An aspartate flanked by other acids on one side and by valines on the other marked the middle of the binding site. The target was the CATRA-Associated Small Protein domain-containing protein from Saccharothrix, and the binder was a helical minibinder of 87 residues. All structures and binding outcomes here were predicted by computer, and none was measured.

Target sequence: MLEEEVVDHARAVLDDLLGWEMTGQGWREVAELVADLTEAVRSGASDAVHDATEDLAVVAPVRATRIGEEPVVPPPPFVLERRSETLDSLRANENVEGDDERPDAG

Starting binder: DEEEEVVDELYDRMDRMEDELDRIDNEEQIDRNFDYKMKAAKEIVNEMYENIDDAEEYKELLKRLRRVLKRFRRKRRRIRRRRRRRR

Modelled complex:
């Protein structure tokens, strides 16, 4: 079971991500970081989720000025799908107590 | 050529971050350095984003930065674990 602080931090960064604008190259790196975060959530290890969340947070774009350079775009669909997968994993982790007792004999 | 100079400087800055990490030995130093290190990391990412067009170079720089930050987090975790065990 993941610590509440770690889950809250991961959700905050995933919400911030919706407002990011990055090149396609930047989004490919972000997608990899989000996939790493999903794996960490599925592992149930709070330390792994914390590490993956911080890796994602550090690449958040900070732009001062851009003129005539590569276009930046909002999150493309493949990133949004990865983000949704992570959010689903986080919800599944929180809802464990609701469906833990299913006494189905196999 | 100009991109290569930026790349060399970015690696040098990351080497310096690692050297400073090795000298951190107590809780006060690691907490004070955490905010500074995160600020330095974001500055490095911003410079990569502004100056590095080569996708392979960008990926390599980011890999190195992630390793440096992971080492920092591992050391911080170890120092904090030792504090919890003390009596």
């Amino acid at each position: 079971m993941l610590e509440e602080e770690v889950v809250d931090h991961a959700r905050a960064v995933l919400d911030d991500l919706l407002g990011w604008e990055m090149t396609g190259q930047g989004w490919r790196e972000v997608a990899e970081l989000v996939a790493d975060l999903t794996e960490a959530v599925r592992s149930g290890a709070s330390d792994a989720v914390h590490d993956a969340t911080e890796d994602l947070a550090v690449v958040a774009p900070v732009r001062a000025t851009r003129i005539g350079e590569e276009p930046v775009v909002p999150p493309p669909p493949f990133v949004l799908e990865r983000r949704s997968e992570t959010l689903d994993s986080l919800r599944a982790n929180e809802n464990v107590e609701g469906d833990d007792e299913r006494p189905d004999a196999g | 050529d100009e991109e290569e100079e930026v790349v060399d400087e970015l690696y040098d800055r990351m080497d310096r971050m690692e050297d400073e990490l090795d000298r951190i030995d107590n809780e006060e130093q690691i907490d004070r350095n955490f905010d500074y290190k995160m600020k330095a990391a974001k500055e490095i990412v911003n410079e990569m984003y502004e100056n590095i067009d080569d996708a392979e170079e960008y990926k390599e720089l980011l890999k190195r930065l992630r390793r440096v930050l992971k080492r920092f987090r591992r050391k911080r975790r170890r120092i904090r674990r030792r504090r919890r065990r003390r009596r």

That aspartate was target D55. The binder's third helix laid R66, R73 and R77 along the acidic stretch around it, while M38, K42 and L69 gathered around target V58. Below, target residues are labelled as such and all others belong to the binder. Each step began from the parent, meaning the best design up to then.

## Step 1: positions 54 and 62

The edits were D to L at position 54, a loop site without a steady target contact, and L to D at position 62, where leucine lay against target E29 and V59. The variant's predicted hold was far looser than the parent's, and it was dropped. No reliable pose emerged. A carboxylate beside target E29 and V59 plausibly brought repulsion and lost packing, though neither edit was tested alone.

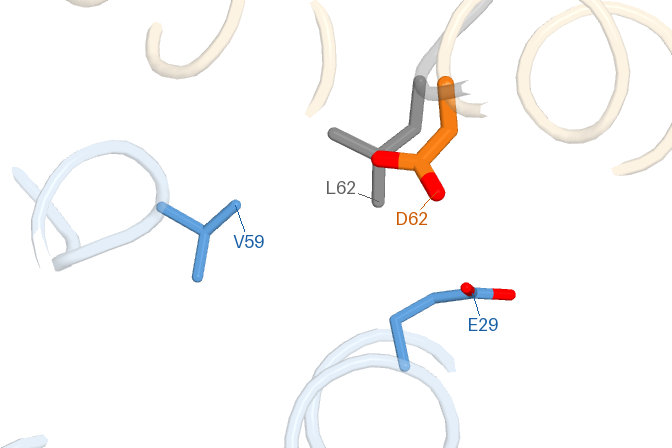
L to D at position 62 overlaid on the parent's pose near target E29 and V59, with the old side chain gray, the new orange and target residues blue. Throughout, dashed lines are the polar contacts of just the one model drawn; the text follows the consensus of the predictions, so the two can differ.

## Step 2: positions 49, 66 and 69

This step combined Y to Q at position 49, R to H at position 66 and L to Y at position 69. Y49 had grazed target M22, T23 and V72, R66 had formed salt bridges with target D36 and D55, and L69 had touched target V58. The edits greatly weakened predicted binding and were discarded. The complex could not be placed with confidence; lost charge pairing or crowding by tyrosine may have contributed.

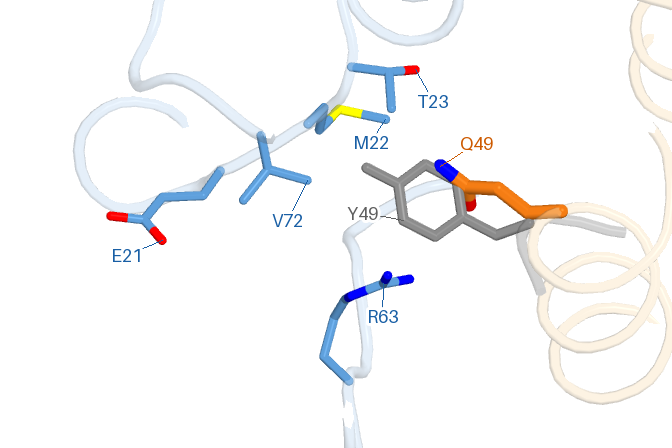
Y to Q at position 49 on the parent's pose, with target M22, T23 and V72.

## Step 3: position 46

The edit was N to Q at position 46, in the second helix, where asparagine only brushed target V62. Predicted affinity increased, and the variant became the parent. Q46 hydrogen-bonded to the backbone of target V62 and R63 and rested against the latter, while K42 lost its backbone bonds to target A57 and A60. The extra methylene probably let the amide reach this target loop.

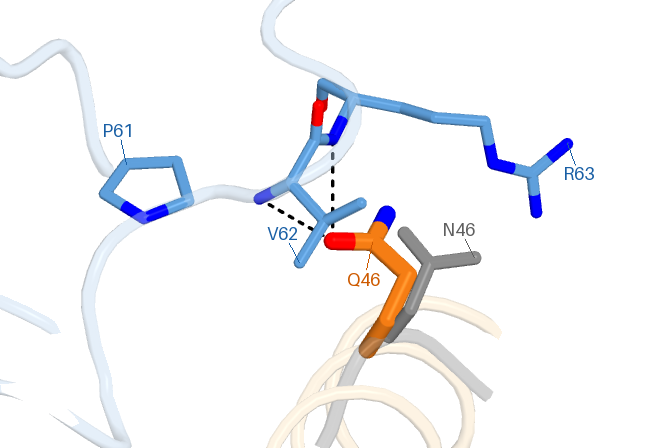
N to Q at position 46, with target P61, V62 and R63.

## Step 4: positions 66, 73 and 77

The third helix received R to N at position 66, R to K at position 73 and R to N at position 77. Between them, these arginines had paired with target D36, D47, D51, E54 and D55. The modelled interaction suffered badly, and the parent stayed. No dependable pose was found, probably because asparagine lacks the charge and reach that this acidic surface favored.

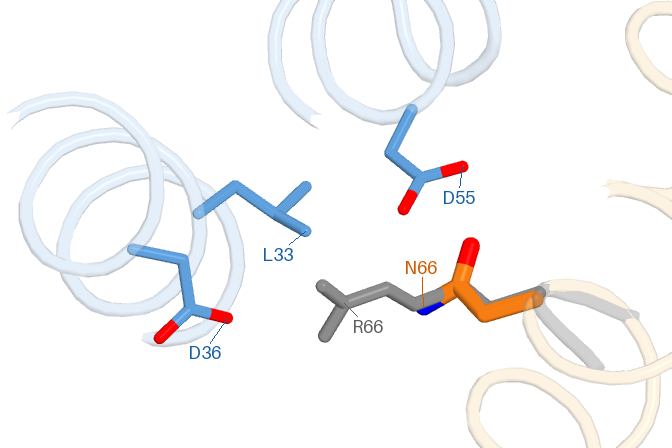
R to N at position 66 on the parent's pose, with target L33, D36 and D55.

## Step 5: positions 50 and 66

The edits were E to R at position 50 and R to K at position 66. E50 had paired with target R63, and R66 with target D36 and D55. The variant was predicted to bind less favorably than the parent and was set aside. R50 merely skimmed target T65 and G68, while K66 lay against target L33 and D55 without salt bridges. Lost pairing at either site could have been responsible.

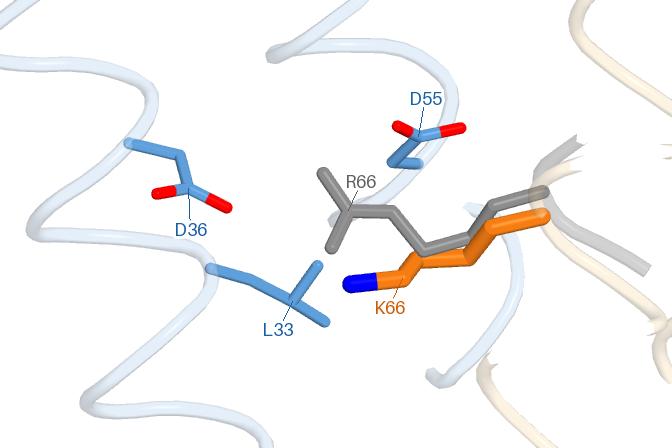
R to K at position 66, with target L33, D36 and D55.

## Step 6: positions 49, 53 and 83

This step made Y to Q at position 49, D to R at position 53 and R to A at position 83. Y49 had rested on target M22, loop residue D53 had sat near target E70, and R83 had no lasting contact. Per the model, the edits probably boosted affinity, and all were carried forward. Q49 still touched target M22, and R53 grazed target E69 and E70. Relief of repulsion between acids was a plausible cause, but no edit was isolated.

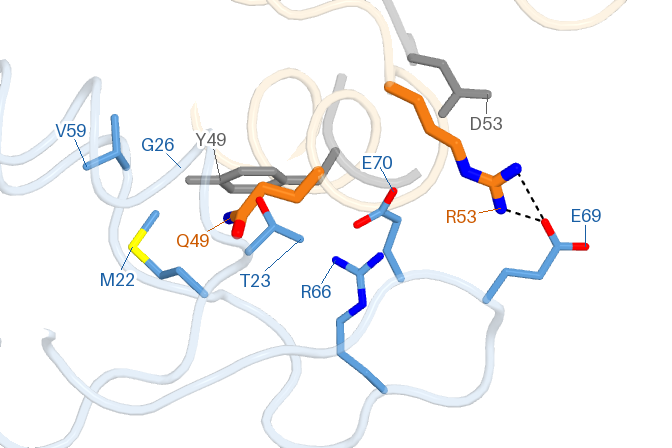
Y to Q at position 49 and D to R at position 53, with target M22, V59, E69 and E70.

## Step 7: positions 62 and 77

The edits were L to Q at position 62, which had leaned on target E29, and R to Y at position 77, which had paired with target D51. The computed hold was much looser than the parent's, so neither was kept. The binding geometry was uncertain. Tyrosine could not replace a salt bridge, and glutamine may have packed less well than leucine.

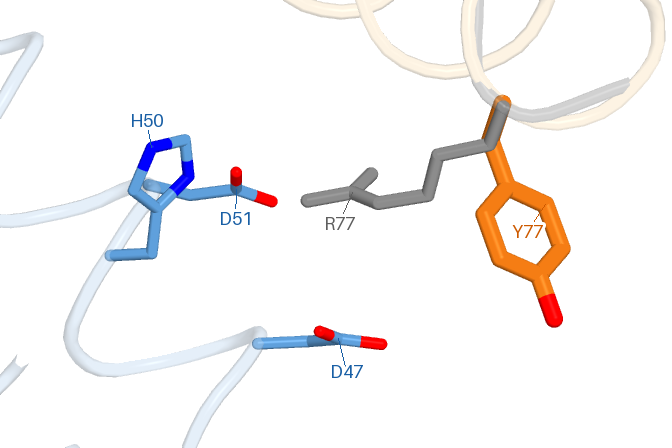
R to Y at position 77 on the parent's pose, with target D47, H50 and D51.

## Step 8: positions 41, 53 and 77

Here A to P at position 41 joined R to K at positions 53 and 77. A41 had brushed target V58, R53 had skimmed target E69 and E70, and R77 had bridged to target D51. The combination sharply weakened predicted binding and was dropped. No trustworthy pose remained. Proline may have distorted the second helix, and K77 may have fallen short of its partner.

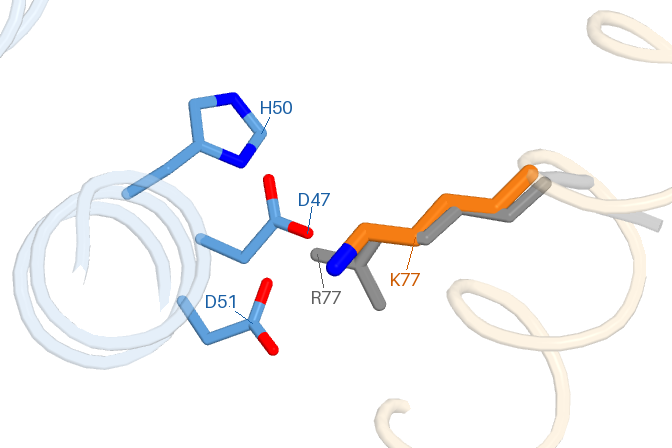
R to K at position 77 on the parent's pose, with target D47, H50 and D51.

## Step 9: position 50

E to R at position 50 was made alone, replacing a salt-bridge partner of target R63. Expected affinity decreased, and the parent stood. R50 found no steady contact, E43 lost its bridge to target R63, and Q46 lost its bond to target V62 and its packing against target R63. R77 gained a bridge to target D47. The reversed charge likely repelled target R63 and loosened the contacts around it.

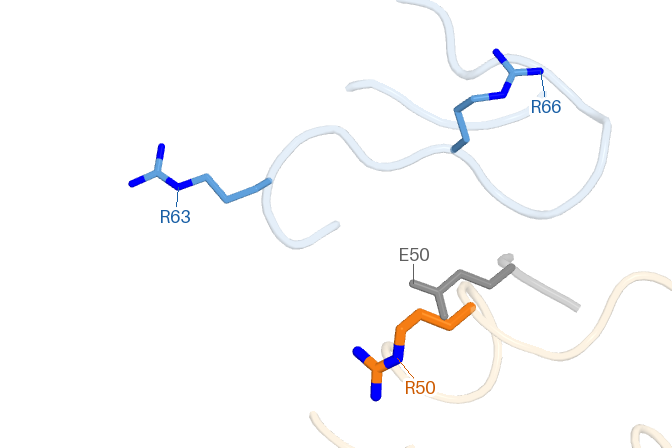
E to R at position 50, with target R63 and R66.

## Step 10: position 55

The edit was A to P at position 55, whose backbone had hydrogen-bonded to target Q25. The modelled interaction was essentially unaffected, and alanine was retained. P55 only grazed target Q25. Proline often fits at the start of a helix, as here, and the lost bond apparently mattered little.

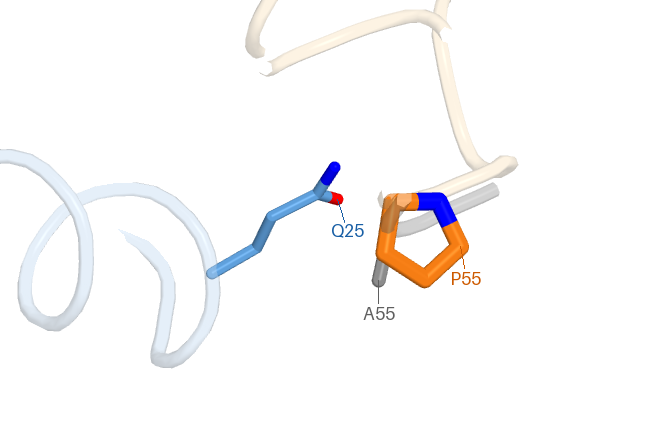
A to P at position 55, with target Q25.

## Step 11: positions 50 and 66

E to R at position 50 and R to K at position 66 recurred on the current parent, where E50 paired with target R63 and R66 with target D36 and D55. In simulation, the variant's predicted binding was far less favorable, and it was discarded. R50 had no stable partner, the loop contacts lost in step 9 went again, and K66 touched only target L33. The drop exceeded that from R50 alone, suggesting that lysine's charge could not substitute for arginine's longer, forked side chain.

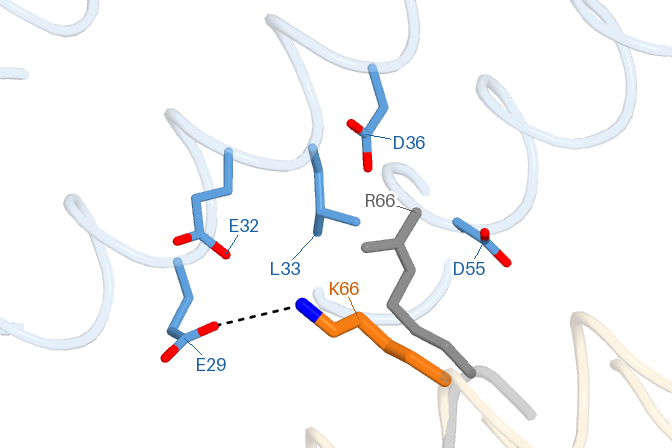
R to K at position 66, with target E29, E32, L33, D36 and D55.

## Step 12: positions 46 and 73

The edits were Q to E at position 46 and R to V at position 73. Q46 had bonded to the backbone of target V62, and R73 had bridged target D51, E54 and D55. Per the model, the pair probably lowered affinity greatly, and it was not kept. No credible pose formed. Valine could not pair with the acids, and glutamate lacked the amide's hydrogen-bond donor; either might have mattered.

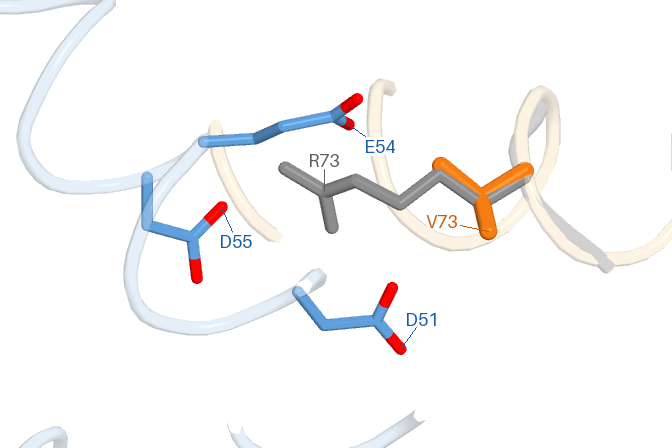
R to V at position 73 on the parent's pose, with target D51, E54 and D55.

## Step 13: position 53

R to K at position 53 changed a loop residue in light contact with target E69 and E70. The predicted hold was neither firmer nor looser, so arginine stayed. K53 made no steady contact, implying that those touches were dispensable and that the loss in step 8 came from the other edits.

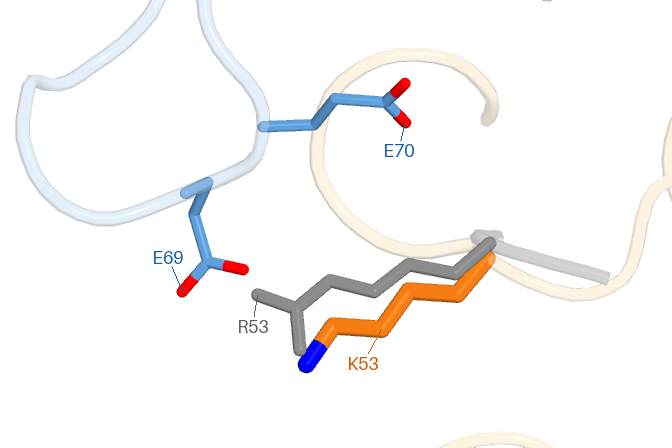
R to K at position 53, with target E69 and E70.

## Step 14: position 66

R to F at position 66 replaced the arginine lying against target L33 and bridging target D36 and D55. It severely weakened predicted binding and was rejected. F66 nestled against target L33, D55 and V59, but the pose shifted, and E43 and Q46 lost contacts with the target loop. Nonpolar packing apparently could not make up for the salt bridges.

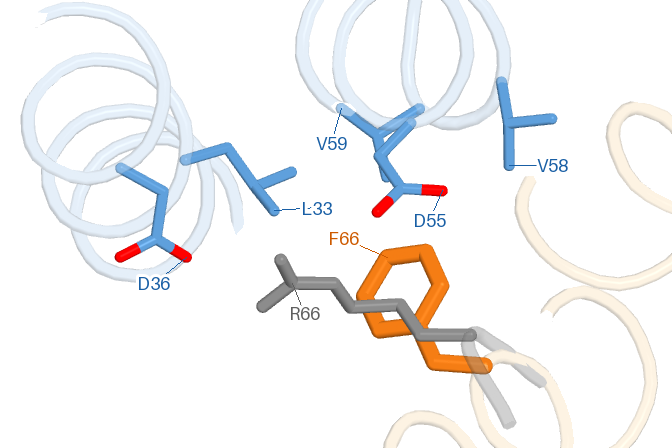
R to F at position 66, with target L33, D36, D55, V58 and V59.

## Step 15: positions 58 and 79

The edits were Y to R at position 58, where tyrosine covered target Q25, G26 and E29, and I to L at position 79, which had no steady contact. Computed affinity increased, and this variant became the parent. R58 lay along target Q25 and E29 and formed a salt bridge with the latter. That seemed the likelier cause, since L79 stayed unengaged, although the edits were not separated.

Elsewhere, V45 met target V58, Q49 bonded to the backbone of target V59, and R77 paired with target D47. M38 left target V58, E43 lost target R63, and Q46 lost its bond to target V62.

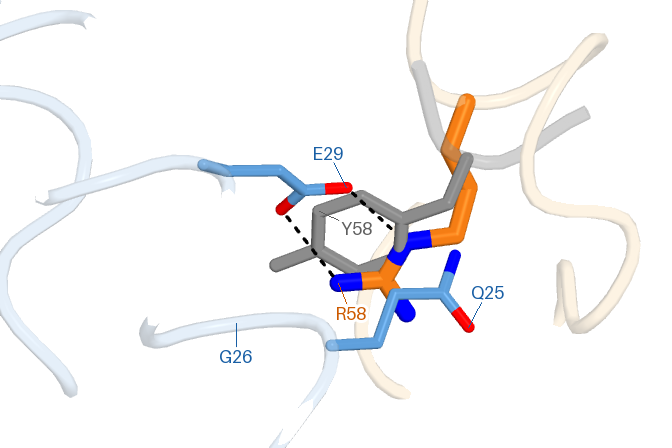
Y to R at position 58, with target Q25, G26 and E29.

## Step 16: position 46

The edit was Q to F at position 46, where glutamine now simply rested on target V62. The predicted interaction was about unchanged, and the parent was kept. F46 touched the same valine, while Q49 lost its bond to target V59. In this parent, either side chain seemed able to supply the packing.

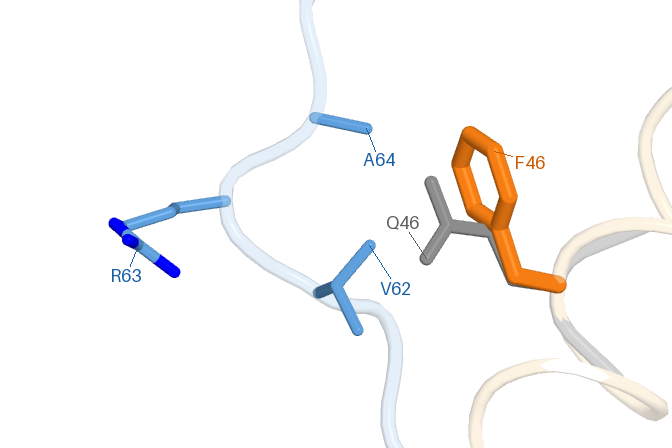
Q to F at position 46, with target V62, R63 and A64.

## Step 17: positions 41 and 53

This step paired A to K at position 41 with R to K at position 53; the old residues had grazed target V58 and Q25, respectively. The variant was predicted to bind much less favorably than the parent and was dropped. Its placement was unreliable. K53 had been tolerated in the previous parent, so suspicion fell on a long, charged side chain at position 41, beside target V58.

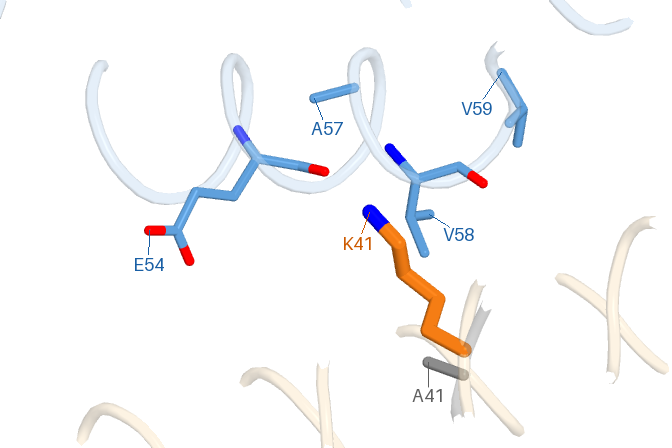
A to K at position 41 on the parent's pose, with target E54, A57, V58 and V59.

## Step 18: position 42

K to W at position 42 replaced a lysine that lightly touched target A57 and V58. Per the model, it probably lowered affinity by a wide margin, and lysine stayed. No convincing pose appeared. The faint original contacts did not explain so large a loss, though the bulky indole may not have fitted.

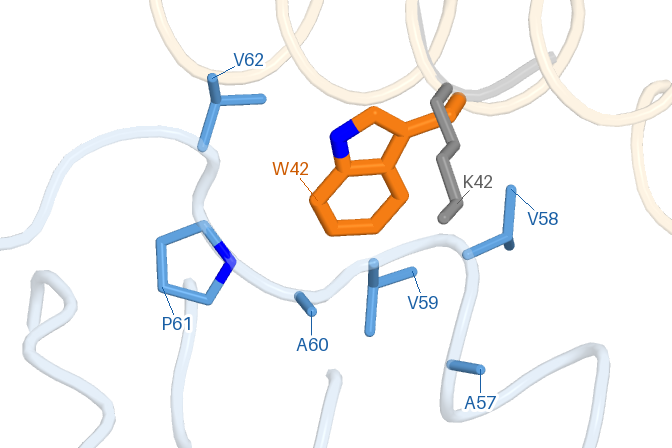
K to W at position 42 on the parent's pose, with target A57 through V62.

## Step 19: positions 53 and 66

The edits were R to Y at position 53, which had brushed target Q25, and R to Q at position 66, the partner of target D36 and D55. The predicted hold was far looser, and the parent remained. The model settled on no clear pose. Losing the R66 salt bridges was the likeliest cause, though Y53 was not tested alone.

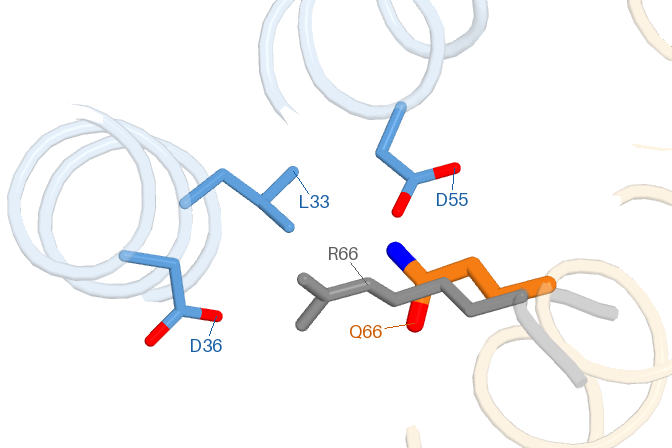
R to Q at position 66, with target L33, D36 and D55.

## The resulting design

The best design came from step 15 and was predicted to bind far better than the start, with a confidently modelled interface. It carried Q46, Q49, R53, R58, L79 and A83.

Final binder: DEEEEVVDELYDRMDRMEDELDRIDNEEQIDRNFDYKMKAAKEIVQEMQENIRDAEERKELLKRLRRVLKRFRRKRRRLRRRARRRR

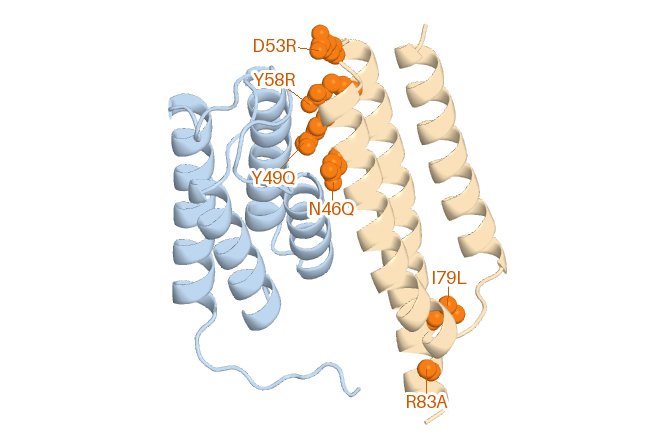
The final complex, with the target pale blue, the binder pale orange and side chains that differ from the start as orange spheres.

The predictions favored arginines along the third helix, facing the target's acids: R58 at target E29, R66 at target D36 and D55, R73 at target D51, E54 and D55, and R77 at target D47 and D51. The evidence was strongest for R66, since the others were changed only alongside further edits.

On the second helix, they favored nonpolar V45 against target V58 and V59, Q49 bonding to the target backbone, glutamine or phenylalanine at position 46 beside target V62, and an acid at position 50 for target R63. Position 53 accepted arginine or lysine, and position 55 accepted proline. They argued against replacing the central arginines, reversing the charge at position 50 or putting tryptophan at position 42 and, less certainly, against polar residues at position 62 and proline or lysine at position 41.